The starting design was a 122-residue nanobody set against a HicA family addiction module toxin from Synergistota, possibly just one domain of that protein. Every structure and every effect on binding described here is a computational prediction, with no measurement behind it.

Target sequence: MGRQYSQKELIKIAKERGWEIDETRGKGSHVLAMKAGERPFPIPKTIKPGLLATLKKRLQINDER

Starting nanobody sequence: QVQLVETGGGLVQAGGSLRLSCAASGNIFNIYATGWYRQAPGKQRELVAAILFNGRTSYADSVQGRFTISRDNAKNAVYLQMNSLTPEDTAVYFCNAADEDAVDYDEESDYWGQGTQVTVSS

Backbone model:
């Protein structure tokens, strides 16, 4: 199991990777990440174990240690 | 369950316009984004335009300024106005809806229409 991430950390990384964060959500505590030509995706408040791998892929996070 | 039906495709000359419509039915409470993708023969499917639950929009660079996505919440419908069409816009266009309850938030978990052909002749 690699490094864990909070929603706040993922938002910071997303902004660094050029994603615009929409905090005006319509449902739940998710924020939405947007980038031209890319599928939008949510960054939830609670990161389920299986979802973290998907989020790291979308945000190009390399967790080498 | 969400069902999506596209209409409005067809044959148009370069420089022309088309308006695509996508009607959504079923349980839409968890849909956080809808949009239009397109796929030409032999190419990967690409996002053309997206509209978020709150009305914010984004576009692929290749269509920015020519295409406009919009939504009519009363009709549960999403539209793509396509202007200044070129032969490079020829593709099957798919309506898409992204569900925040999907297990892994990927395109394979989205809802898709069957697609509508757009052909732009020179």
């Amino acid at each position: 199991m690699g490094r864990q991430y909070s929603q706040k950390e993922l938002i910071k990384i997303a902004k660094e990777r050029g994603w615009e964060i929409d905090e005006t959500r319509g449902k739940g505590s998710h924020v939405l990440a947007m980038k031209a030509g890319e599928r939008p995706f949510p960054i939830p408040k609670t990161i389920k174990p299986g979802l973290l791998a998907t989020l790291k892929k979308r945000l190009q996070i390399n967790d080498e240690r | 369950q969400v069902q999506l039906v596209e209409t409005g495709g067809g044959l148009v000359q370069a420089g022309g316009s088309l308006r695509l419509s996508c009607a959504a039915s079923g349980n839409i409470f968890n849909i956080y984004a809808t949009g239009w993708y397109r796929q030409a023969p032999g190419k990967q499917r690409e996002l053309v335009a997206a509209i978020l639950f709150n009305g914010r929009t984004s576009y692929a660079d290749s269509v920015q300024g020519r295409f406009t996505i919009s939504r009519d919440n009363a009709k549960n419908a999403v539209y793509l106005q396509m202007n200044s069409l070129t032969p490079e816009d020829t593709a099957v266009y798919f309506c898409n809806a992204a569900d925040e309850d999907a297990v892994d938030y990927d395109e394979e978990s989205d809802y898709w229409g069957q697609g509508t052909q757009v052909t732009v002749s020179s």

Residues are numbered sequentially along each chain, without an antibody scheme, and belong to the binder unless assigned to the target.

In CDR1, Tyr32 lay against target Leu32, Phe41 and Pro42 and hydrogen bonded to target Arg39 and the Pro40 backbone. CDR2 covered the target's strands around Asp22, Leu32 and Met34, while framework Leu47 rested on target Gly37 and Glu38. CDR3 gathered around target Arg39 and reached target His30, Pro42 and Leu51. Each step applied substitutions to the best design so far, called the template, which at first was this starting design.

Step 1 was p.Arg56Leu/p.Tyr105Phe/p.Asp106Thr. In CDR2, Arg56 had formed salt bridges with target Glu20 and Asp22. In CDR3, Tyr105 had rested on target Pro42 and Leu51, its backbone bonded to target Arg39, which Asp106 only grazed. The variant's predicted interaction lost much of the template's strength. No reliable pose emerged, leaving no new contacts to explain the loss.

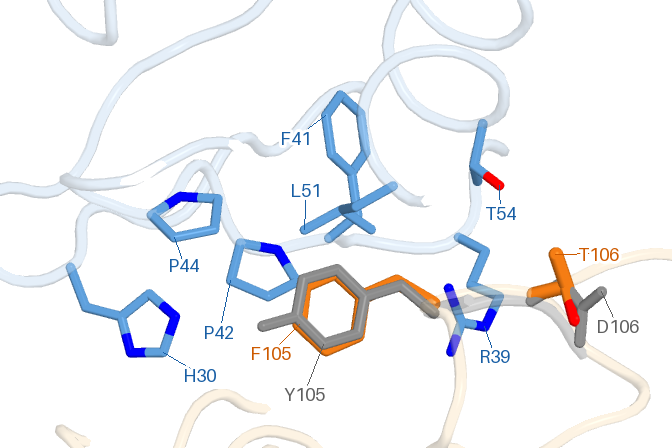
The substitutions p.Tyr105Phe/p.Asp106Thr near target Arg39, Pro42 and Leu51, with old side chains gray, new ones orange and target residues blue. Dashes in these pictures mark polar contacts in a single prediction; the text goes by what most predictions agree on, which may be fewer bonds.

Step 2 was p.Ala50Ile/p.Arg56Lys/p.Glu107Asp. Ala50 in CDR2 had touched target Pro40, Arg56 the target's acidic pair, and Glu107 in CDR3 target Arg39. This binder was predicted to stick far worse than the template, and its placement was uncertain. Both charges were preserved, so shorter reach or crowding by isoleucine may have mattered.

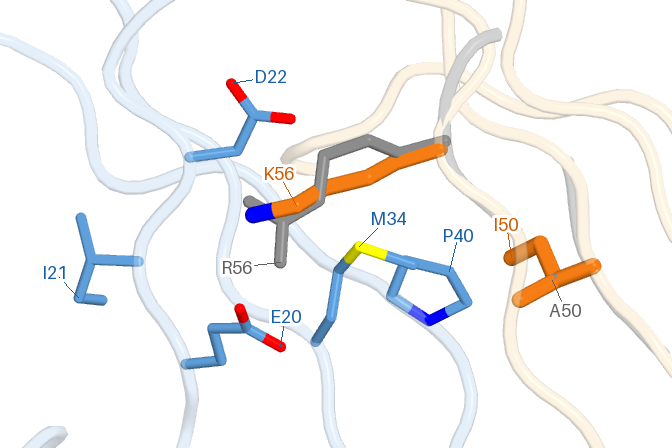
The substitutions p.Ala50Ile/p.Arg56Lys, overlaid on the template's pose, near target Glu20, Asp22 and Pro40.

Step 3 was p.Asn54Thr/p.Ser58Trp/p.Glu107Gln. In CDR2, Asn54 had hydrogen bonded to target Asp22 and Ser58 had brushed target Met34 and Lys35, while Glu107 lay against target Arg39. Computed binding was far worse than the template's, with no dependable pose. Tryptophan's bulk and the loss of an acid beside an arginine were possible causes.

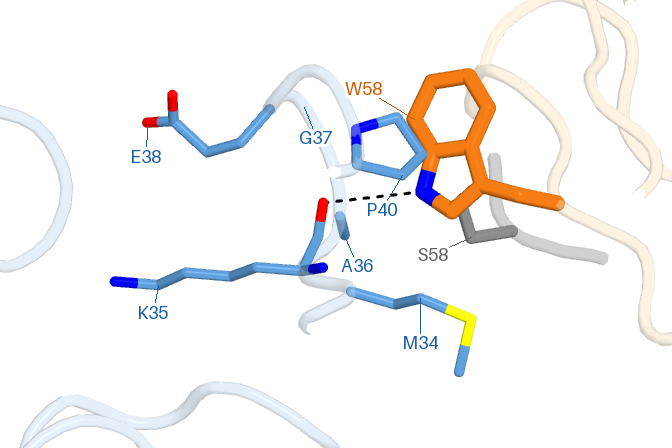
The substitution p.Ser58Trp near target Met34, Lys35 and Pro40.

Step 4 was p.Asn54Tyr/p.Tyr59Phe/p.Tyr105Trp. Asn54 had bonded to target Asp22, Tyr59 in CDR2 had skimmed target Ala36 and Gly37, and Tyr105 had covered target Pro42 and Leu51. The predicted effect was to weaken binding greatly. The complex could not be placed reliably, perhaps because the larger side chains at 54 and 105 fitted poorly.

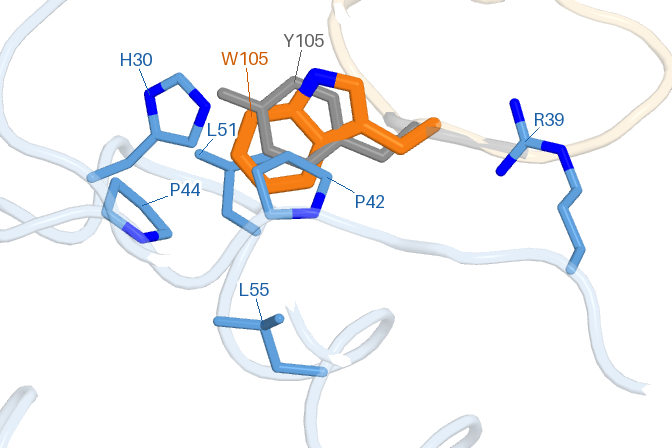
The substitution p.Tyr105Trp near target Arg39, Pro42 and Leu51.

Step 5 was p.Ala50Tyr/p.Thr57Phe/p.Ser58Val, all in CDR2. Ala50 had met target Pro40, and the other two had lightly touched target Met34. The variant was predicted to bind far less tightly than the template and found no convincing pose. As in step 2, enlarging Ala50 was a suspect, although it was never tested alone.

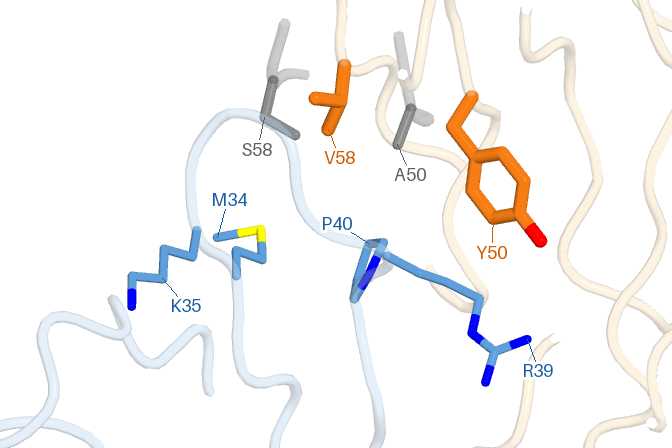
The substitutions p.Ala50Tyr/p.Ser58Val near target Met34, Lys35 and Pro40.

Step 6 was p.Asn54Arg/p.Arg56His/p.Asp110Gln. Asn54 and Arg56 had both engaged target Asp22, and Asp110 in CDR3 had formed a salt bridge with target Arg39. The modelled interaction lost a great deal of strength, and the pose was unresolved. Glutamine and a mostly neutral histidine would be poor stand-ins for charged partners, which may have contributed.

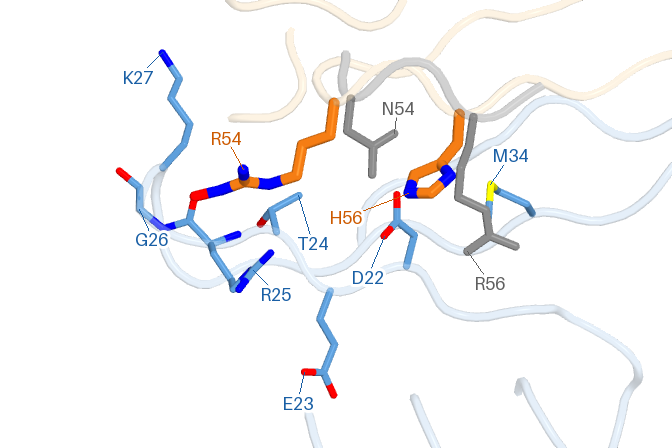
The substitutions p.Asn54Arg/p.Arg56His near target Asp22, Thr24 and Met34.

Step 7 was p.Leu52Met/p.Phe53Leu/p.Asp104Glu. Leu52 in CDR2 had nestled among target Asp22, Leu32, Met34 and Pro40. Phe53 had only grazed target Gly26, and Asp104 in CDR3 target Leu51 and Thr54. This binder was expected to stick far worse than the template, and no trustworthy pose was found. The substitutions were chemically mild, but the well-surrounded position 52 may have been sensitive to shape.

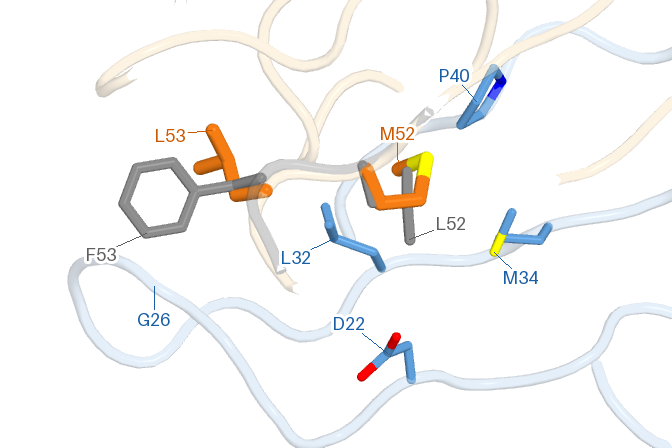
The substitutions p.Leu52Met/p.Phe53Leu, overlaid on the template's pose, near target Gly26, Leu32, Met34 and Pro40.

Step 8 was p.Asn30Lys/p.Asn54Tyr/p.Asp106Pro. Asn30 in CDR1 had hydrogen bonded to target Lys27 and Asn54 to target Asp22, while Asp106 brushed target Arg39. Predicted binding fell far below the template's, without a settled pose. Lysine facing lysine could have repelled, tyrosine could have been too large, or proline could have constrained CDR3.

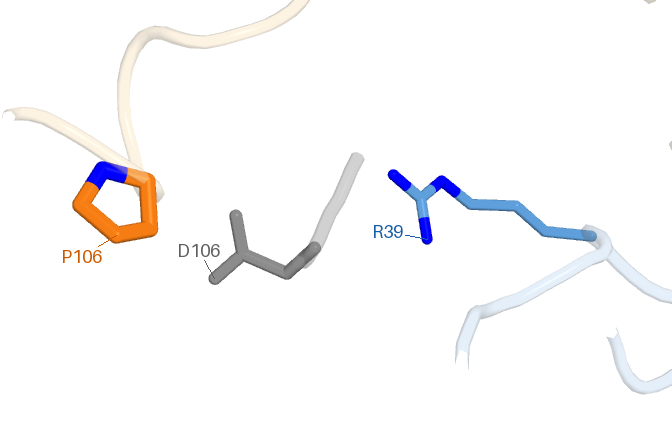
The substitution p.Asp106Pro, overlaid on the template's pose, near target Arg39.

Step 9 was p.Tyr32Arg/p.Tyr59Glu/p.Tyr105Phe. Tyr32 had engaged target Leu32 and the stretch from Arg39 to Pro42, Tyr59 had skimmed target Ala36 and Gly37, and Tyr105 had covered target Pro42 and Leu51. The computed effect was to weaken binding severely, leaving no credible pose. A plausible cause was exchanging the central ring at 32 for a positive charge beside target Arg39.

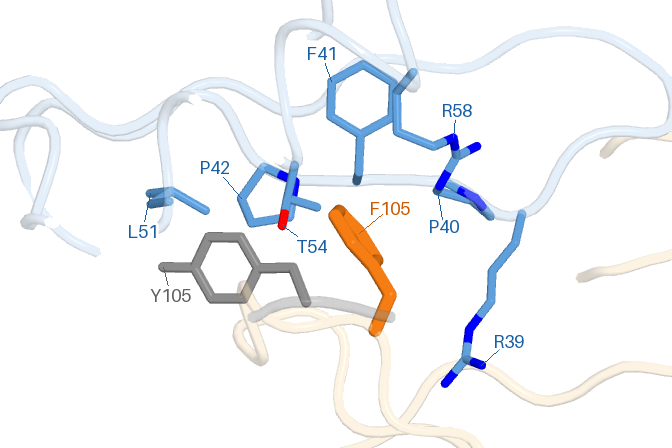
The substitution p.Tyr105Phe near target Arg39, Pro42 and Leu51.

Step 10 was p.Leu52Ile/p.Asn54Asp/p.Asp104Gln. Leu52 had sat among target Leu32, Met34 and Pro40, Asn54 had bonded to target Asp22, and Asp104 had lain at the edge of the target's helix. The variant was predicted to bind far less tightly than the template, with its position undetermined. Asp54 might have repelled target Asp22, and isoleucine's different branching might have disturbed the fit.

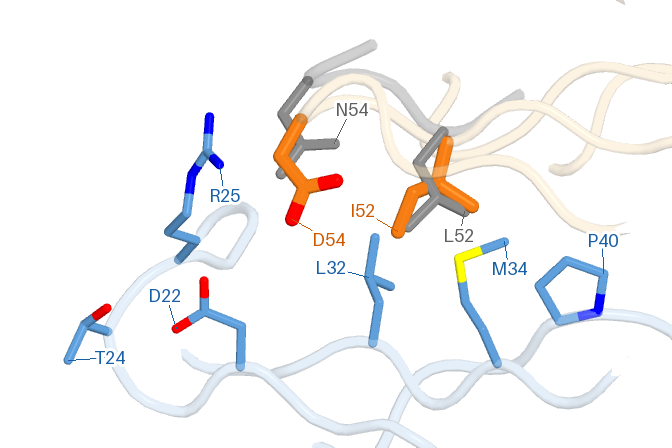
The substitutions p.Leu52Ile/p.Asn54Asp near target Asp22, Leu32, Met34 and Pro40.

Step 11 was p.Phe29Ser/p.Asn54Ser/p.Arg56Leu. Phe29 in CDR1 had grazed target Lys27, Asn54 had bonded to target Asp22, and Arg56 had paired with target Glu20 and Asp22. The predicted interaction kept roughly the template's strength, and the template stayed.

Ser54 retained the hydrogen bond and also touched target Thr24, Leu56 lay against target Asp22 and Met34, and Ser29 remained peripheral. Elsewhere, Glu100 gained a salt bridge to target Arg25. The salt bridges of Arg56 were therefore dispensable here, perhaps offset by these gains.

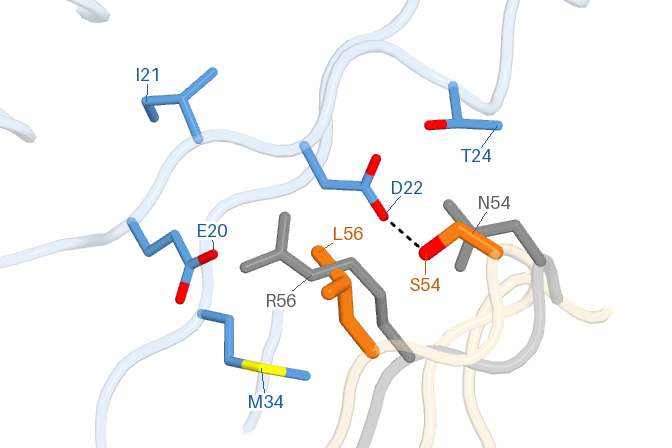
The substitutions p.Asn54Ser/p.Arg56Leu near target Glu20, Asp22, Thr24 and Met34.

Step 12 was p.Asn54Ser/p.Ala98Met/p.Asp106Thr. Asn54 had bonded to target Asp22, while Ala98 and Asp106 in CDR3 had made only slight contact with target Arg39. This binder was predicted to stick better than the template, and it became the new template.

Ser54 again engaged target Asp22 and Thr24, Met98 reached onto target Arg39 and Pro40, and Thr106 stayed marginal. Tyr32 now also pressed on target Pro40, and Glu100 paired with target Arg25. Arg56 exchanged its salt bridge to target Asp22 for a hydrogen bond to the target Ile21 backbone, while Leu47 slipped off target Gly37 and Glu107 off target Arg39. Methionine's long nonpolar chain plausibly filled space that alanine had left empty, though its contribution was not isolated.

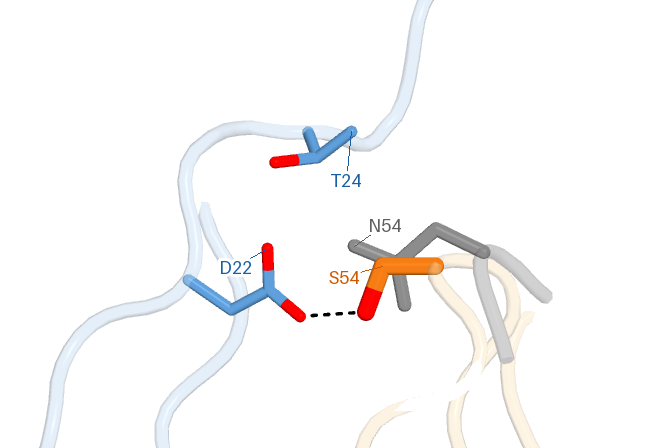
The substitution p.Asn54Ser near target Asp22 and Thr24.

Step 13 was p.Ala50Gly/p.Tyr59Leu/p.Thr106Ala. In the new template, Ala50 had touched target Pro40, Tyr59 had shared a backbone hydrogen bond with target Gly37, and Thr106 had grazed target Arg39. Modelled binding was worse than the template's.

Gly50 lost target Pro40 and Leu59 lost the backbone bond, although the Ala106 backbone gained one to target Arg39. Together with steps 2 and 5, this suggested that a methyl group was a good size for position 50.

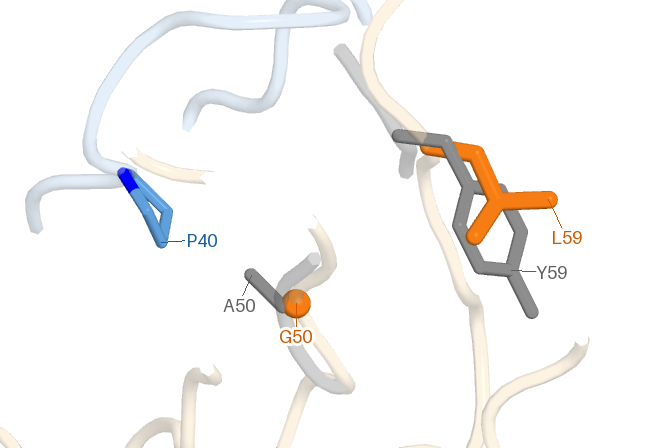
The substitutions p.Ala50Gly/p.Tyr59Leu, with target Pro40.

Step 14 was p.Tyr59Ala/p.Thr106Tyr/p.Asp110Glu. Tyr59 had bonded to the target Gly37 backbone, Thr106 had brushed target Arg39, and Asp110 had formed a salt bridge with that arginine. The expected effect was to weaken binding greatly, and no firm pose was obtained. Tyrosine might have supported the backbone at 59, or the larger side chains might have crowded target Arg39.

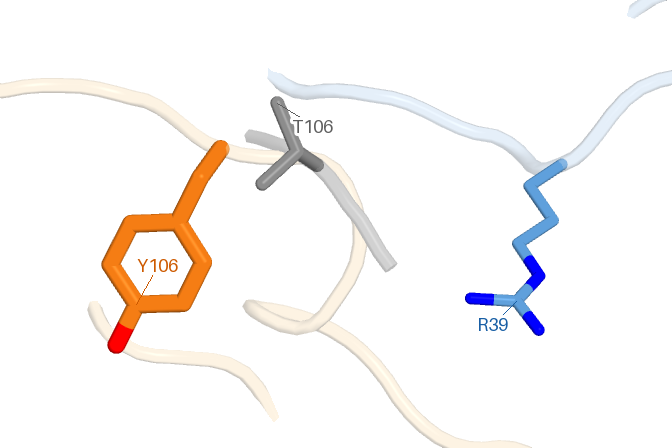
The substitution p.Thr106Tyr near target Arg39.

Step 15 was p.Tyr32Phe/p.Ser54Met/p.Ser58Tyr. Tyr32 had combined ring contacts with hydrogen bonds to target Arg39 and the Pro40 backbone. Ser54 had bonded to target Asp22, and Ser58 had rested on target Met34. The variant was predicted to bind less tightly than the template.

Phe32 kept the ring contacts without the hydrogen bonds, and Met54 lay on target Thr24 and Arg25 without bonding to Asp22. Tyr58 spread over target Met34, Lys35, Ala36 and Pro40 and bonded to the target Glu38 backbone, while Tyr105 reached target Leu55. However, Ala50 left target Pro40, and the bonds from Arg56 and Tyr59 to the target backbone disappeared. The added contact surface apparently did not repay the lost hydrogen bonds.

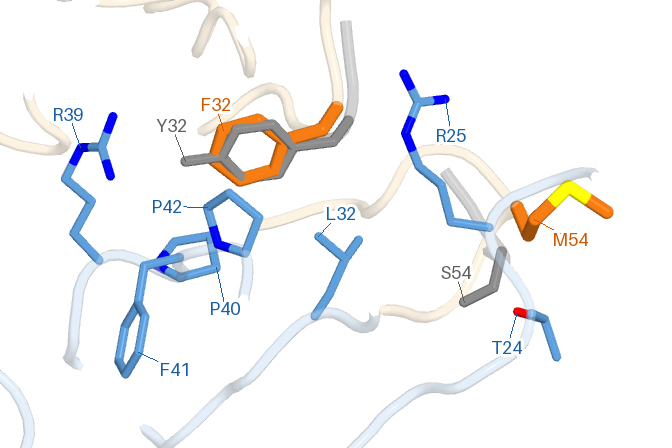
The substitutions p.Tyr32Phe/p.Ser54Met near target Thr24, Arg25, Arg39 and Pro40.

Step 16 was p.Phe53Thr/p.Met98Ala/p.Glu100Ser. Phe53 had leaned on target Arg25 and Met98 on target Arg39 and Pro40. Glu100 in CDR3 had paired with target Arg25 and hydrogen bonded to target His30. The computed interaction lost much of the template's strength, and no pose could be trusted. Shrinking all three side chains probably removed too much contact at once.

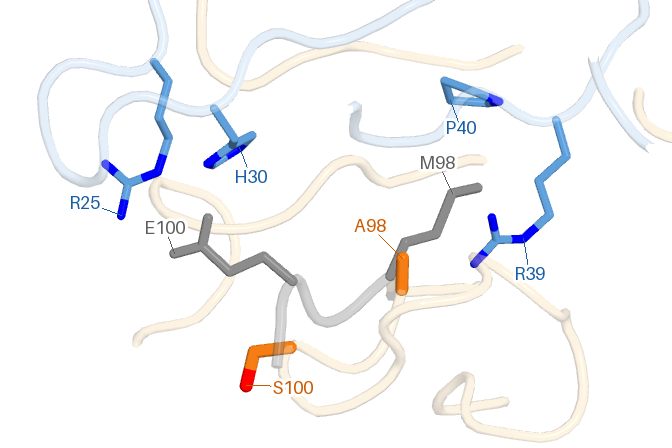
The substitutions p.Met98Ala/p.Glu100Ser, overlaid on the template's pose, near target Arg25, His30, Arg39 and Pro40.

Step 17 was p.Phe53Ser/p.Glu100Leu/p.Asp104Leu. Phe53 and Glu100 had both met target Arg25, Glu100 had also bonded to target His30, and Asp104 had skimmed target Leu51 and Thr54. This binder was predicted to stick better than the template and replaced it.

Leu100 gave up the polar bonds and settled against target His30 and Pro42. Ser53 only grazed target Leu32, Leu104 stayed in light contact with the helix, and Arg56 moved off target Met34. Leucine may have suited the histidine and proline rings better than a charge that was costly to strip of water, but the credit could not be divided among the three substitutions.

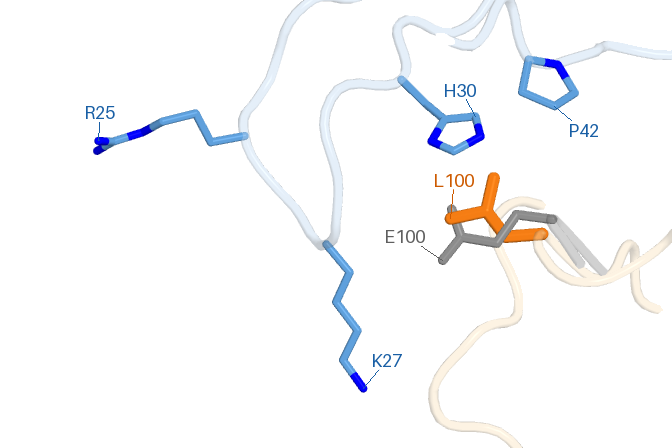
The substitution p.Glu100Leu near target Arg25, His30 and Pro42.

Step 18 was p.Asn30Asp/p.Arg56Ser/p.Leu100Phe. Asn30 had by now only brushed target Lys27, Arg56 had bonded to target Glu20 and the Ile21 backbone, and Leu100 had covered target His30 and Pro42. Predicted binding was worse than the template's.

Asp30 gained a salt bridge to target Lys27, and Phe100 extended to target Lys27 and Leu32. Ser56 bonded to target Asp22 and touched target Met34, but lost the arginine's longer reach. That loss may have outweighed the gains, though the contacts did not clearly explain the decline.

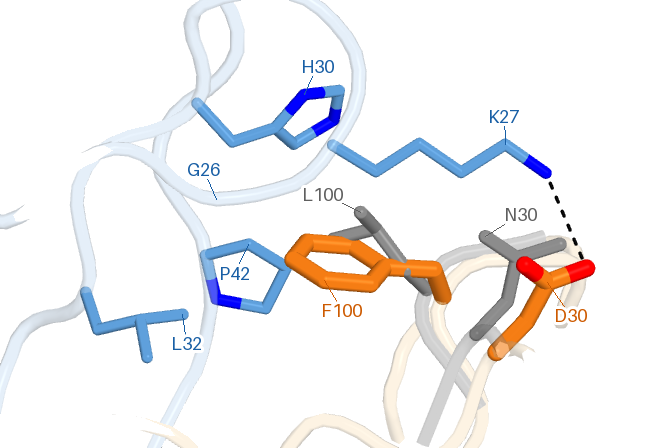
The substitutions p.Asn30Asp/p.Leu100Phe near target Lys27, His30, Leu32 and Pro42.

Step 19 was p.Phe29Ser/p.Arg56Leu/p.Tyr105Phe. Phe29 had grazed target Lys27, Arg56 had held target Glu20 and Ile21, and Tyr105 had covered target Pro42 and Leu51. The predicted effect was to leave binding about as it was, so the template stayed.

Ser29 made no lasting contact, Leu56 lay on target Asp22 and Met34, and Phe105 preserved the tyrosine's contacts, including the backbone bond to target Arg39. The hydroxyl at 105 thus seemed unnecessary. Every substitution from step 1 had now been tolerated in another setting, suggesting that the earlier loss depended on the combination or its background.

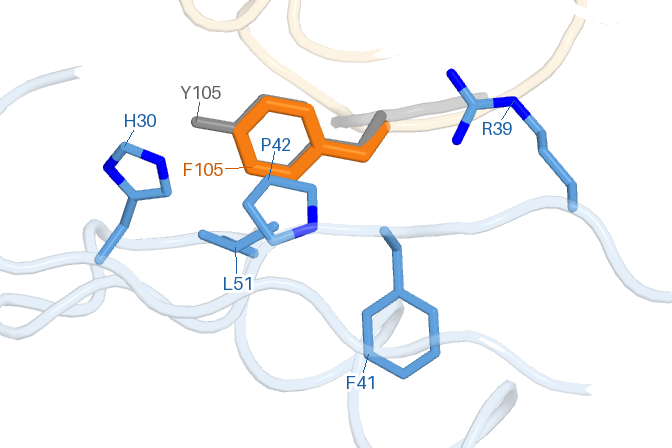
The substitution p.Tyr105Phe near target His30, Arg39, Pro42 and Leu51.

The best design overall came from step 17 and carried p.Phe53Ser/p.Asn54Ser/p.Ala98Met/p.Glu100Leu/p.Asp104Leu/p.Asp106Thr. It was predicted to bind far better than the starting design, with moderate confidence in the modelled interface.

Final nanobody sequence: QVQLVETGGGLVQAGGSLRLSCAASGNIFNIYATGWYRQAPGKQRELVAAILSSGRTSYADSVQGRFTISRDNAKNAVYLQMNSLTPEDTAVYFCNAMDLDAVLYTEESDYWGQGTQVTVSS

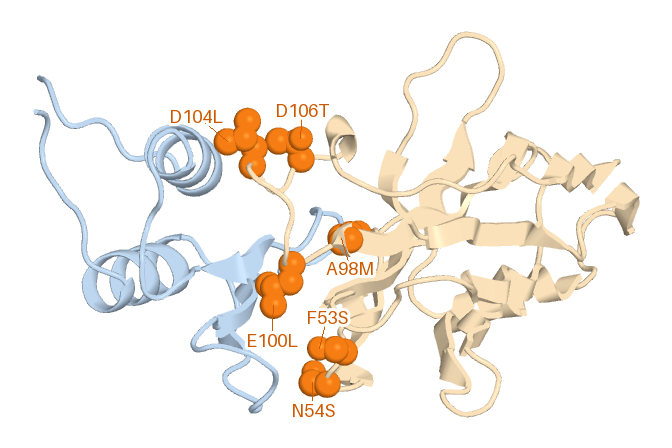
The whole final complex, with the target pale blue, the binder pale orange and side chains that differ from the start shown as orange spheres.

Since substitutions always came in groups, the preferences at single positions remain inferences. The predictions favored a binder built around the target's stretch from Arg39 to Pro42. That called for tyrosine at 32, supplying both ring and hydroxyl, a long nonpolar side chain such as methionine at 98, an aromatic ring at 105, and aspartate at 110 to pair with target Arg39. Leucine at 100 suited target His30 and Pro42.

Along the target's strands and neighboring loop, the predictions favored alanine at 50, leucine at 52, a small hydrogen bond donor such as serine at 54 facing target Asp22, serine at 58 and tyrosine at 59. Position 56 accepted arginine or leucine. They disfavored combinations that resized Ala50, reshaped Leu52, put bulk or charge at 54, removed the hydrogen bonds of Tyr32, altered Asp110, or shrank 98 and 100 together. Extra contacts at the rim did not by themselves improve predicted binding.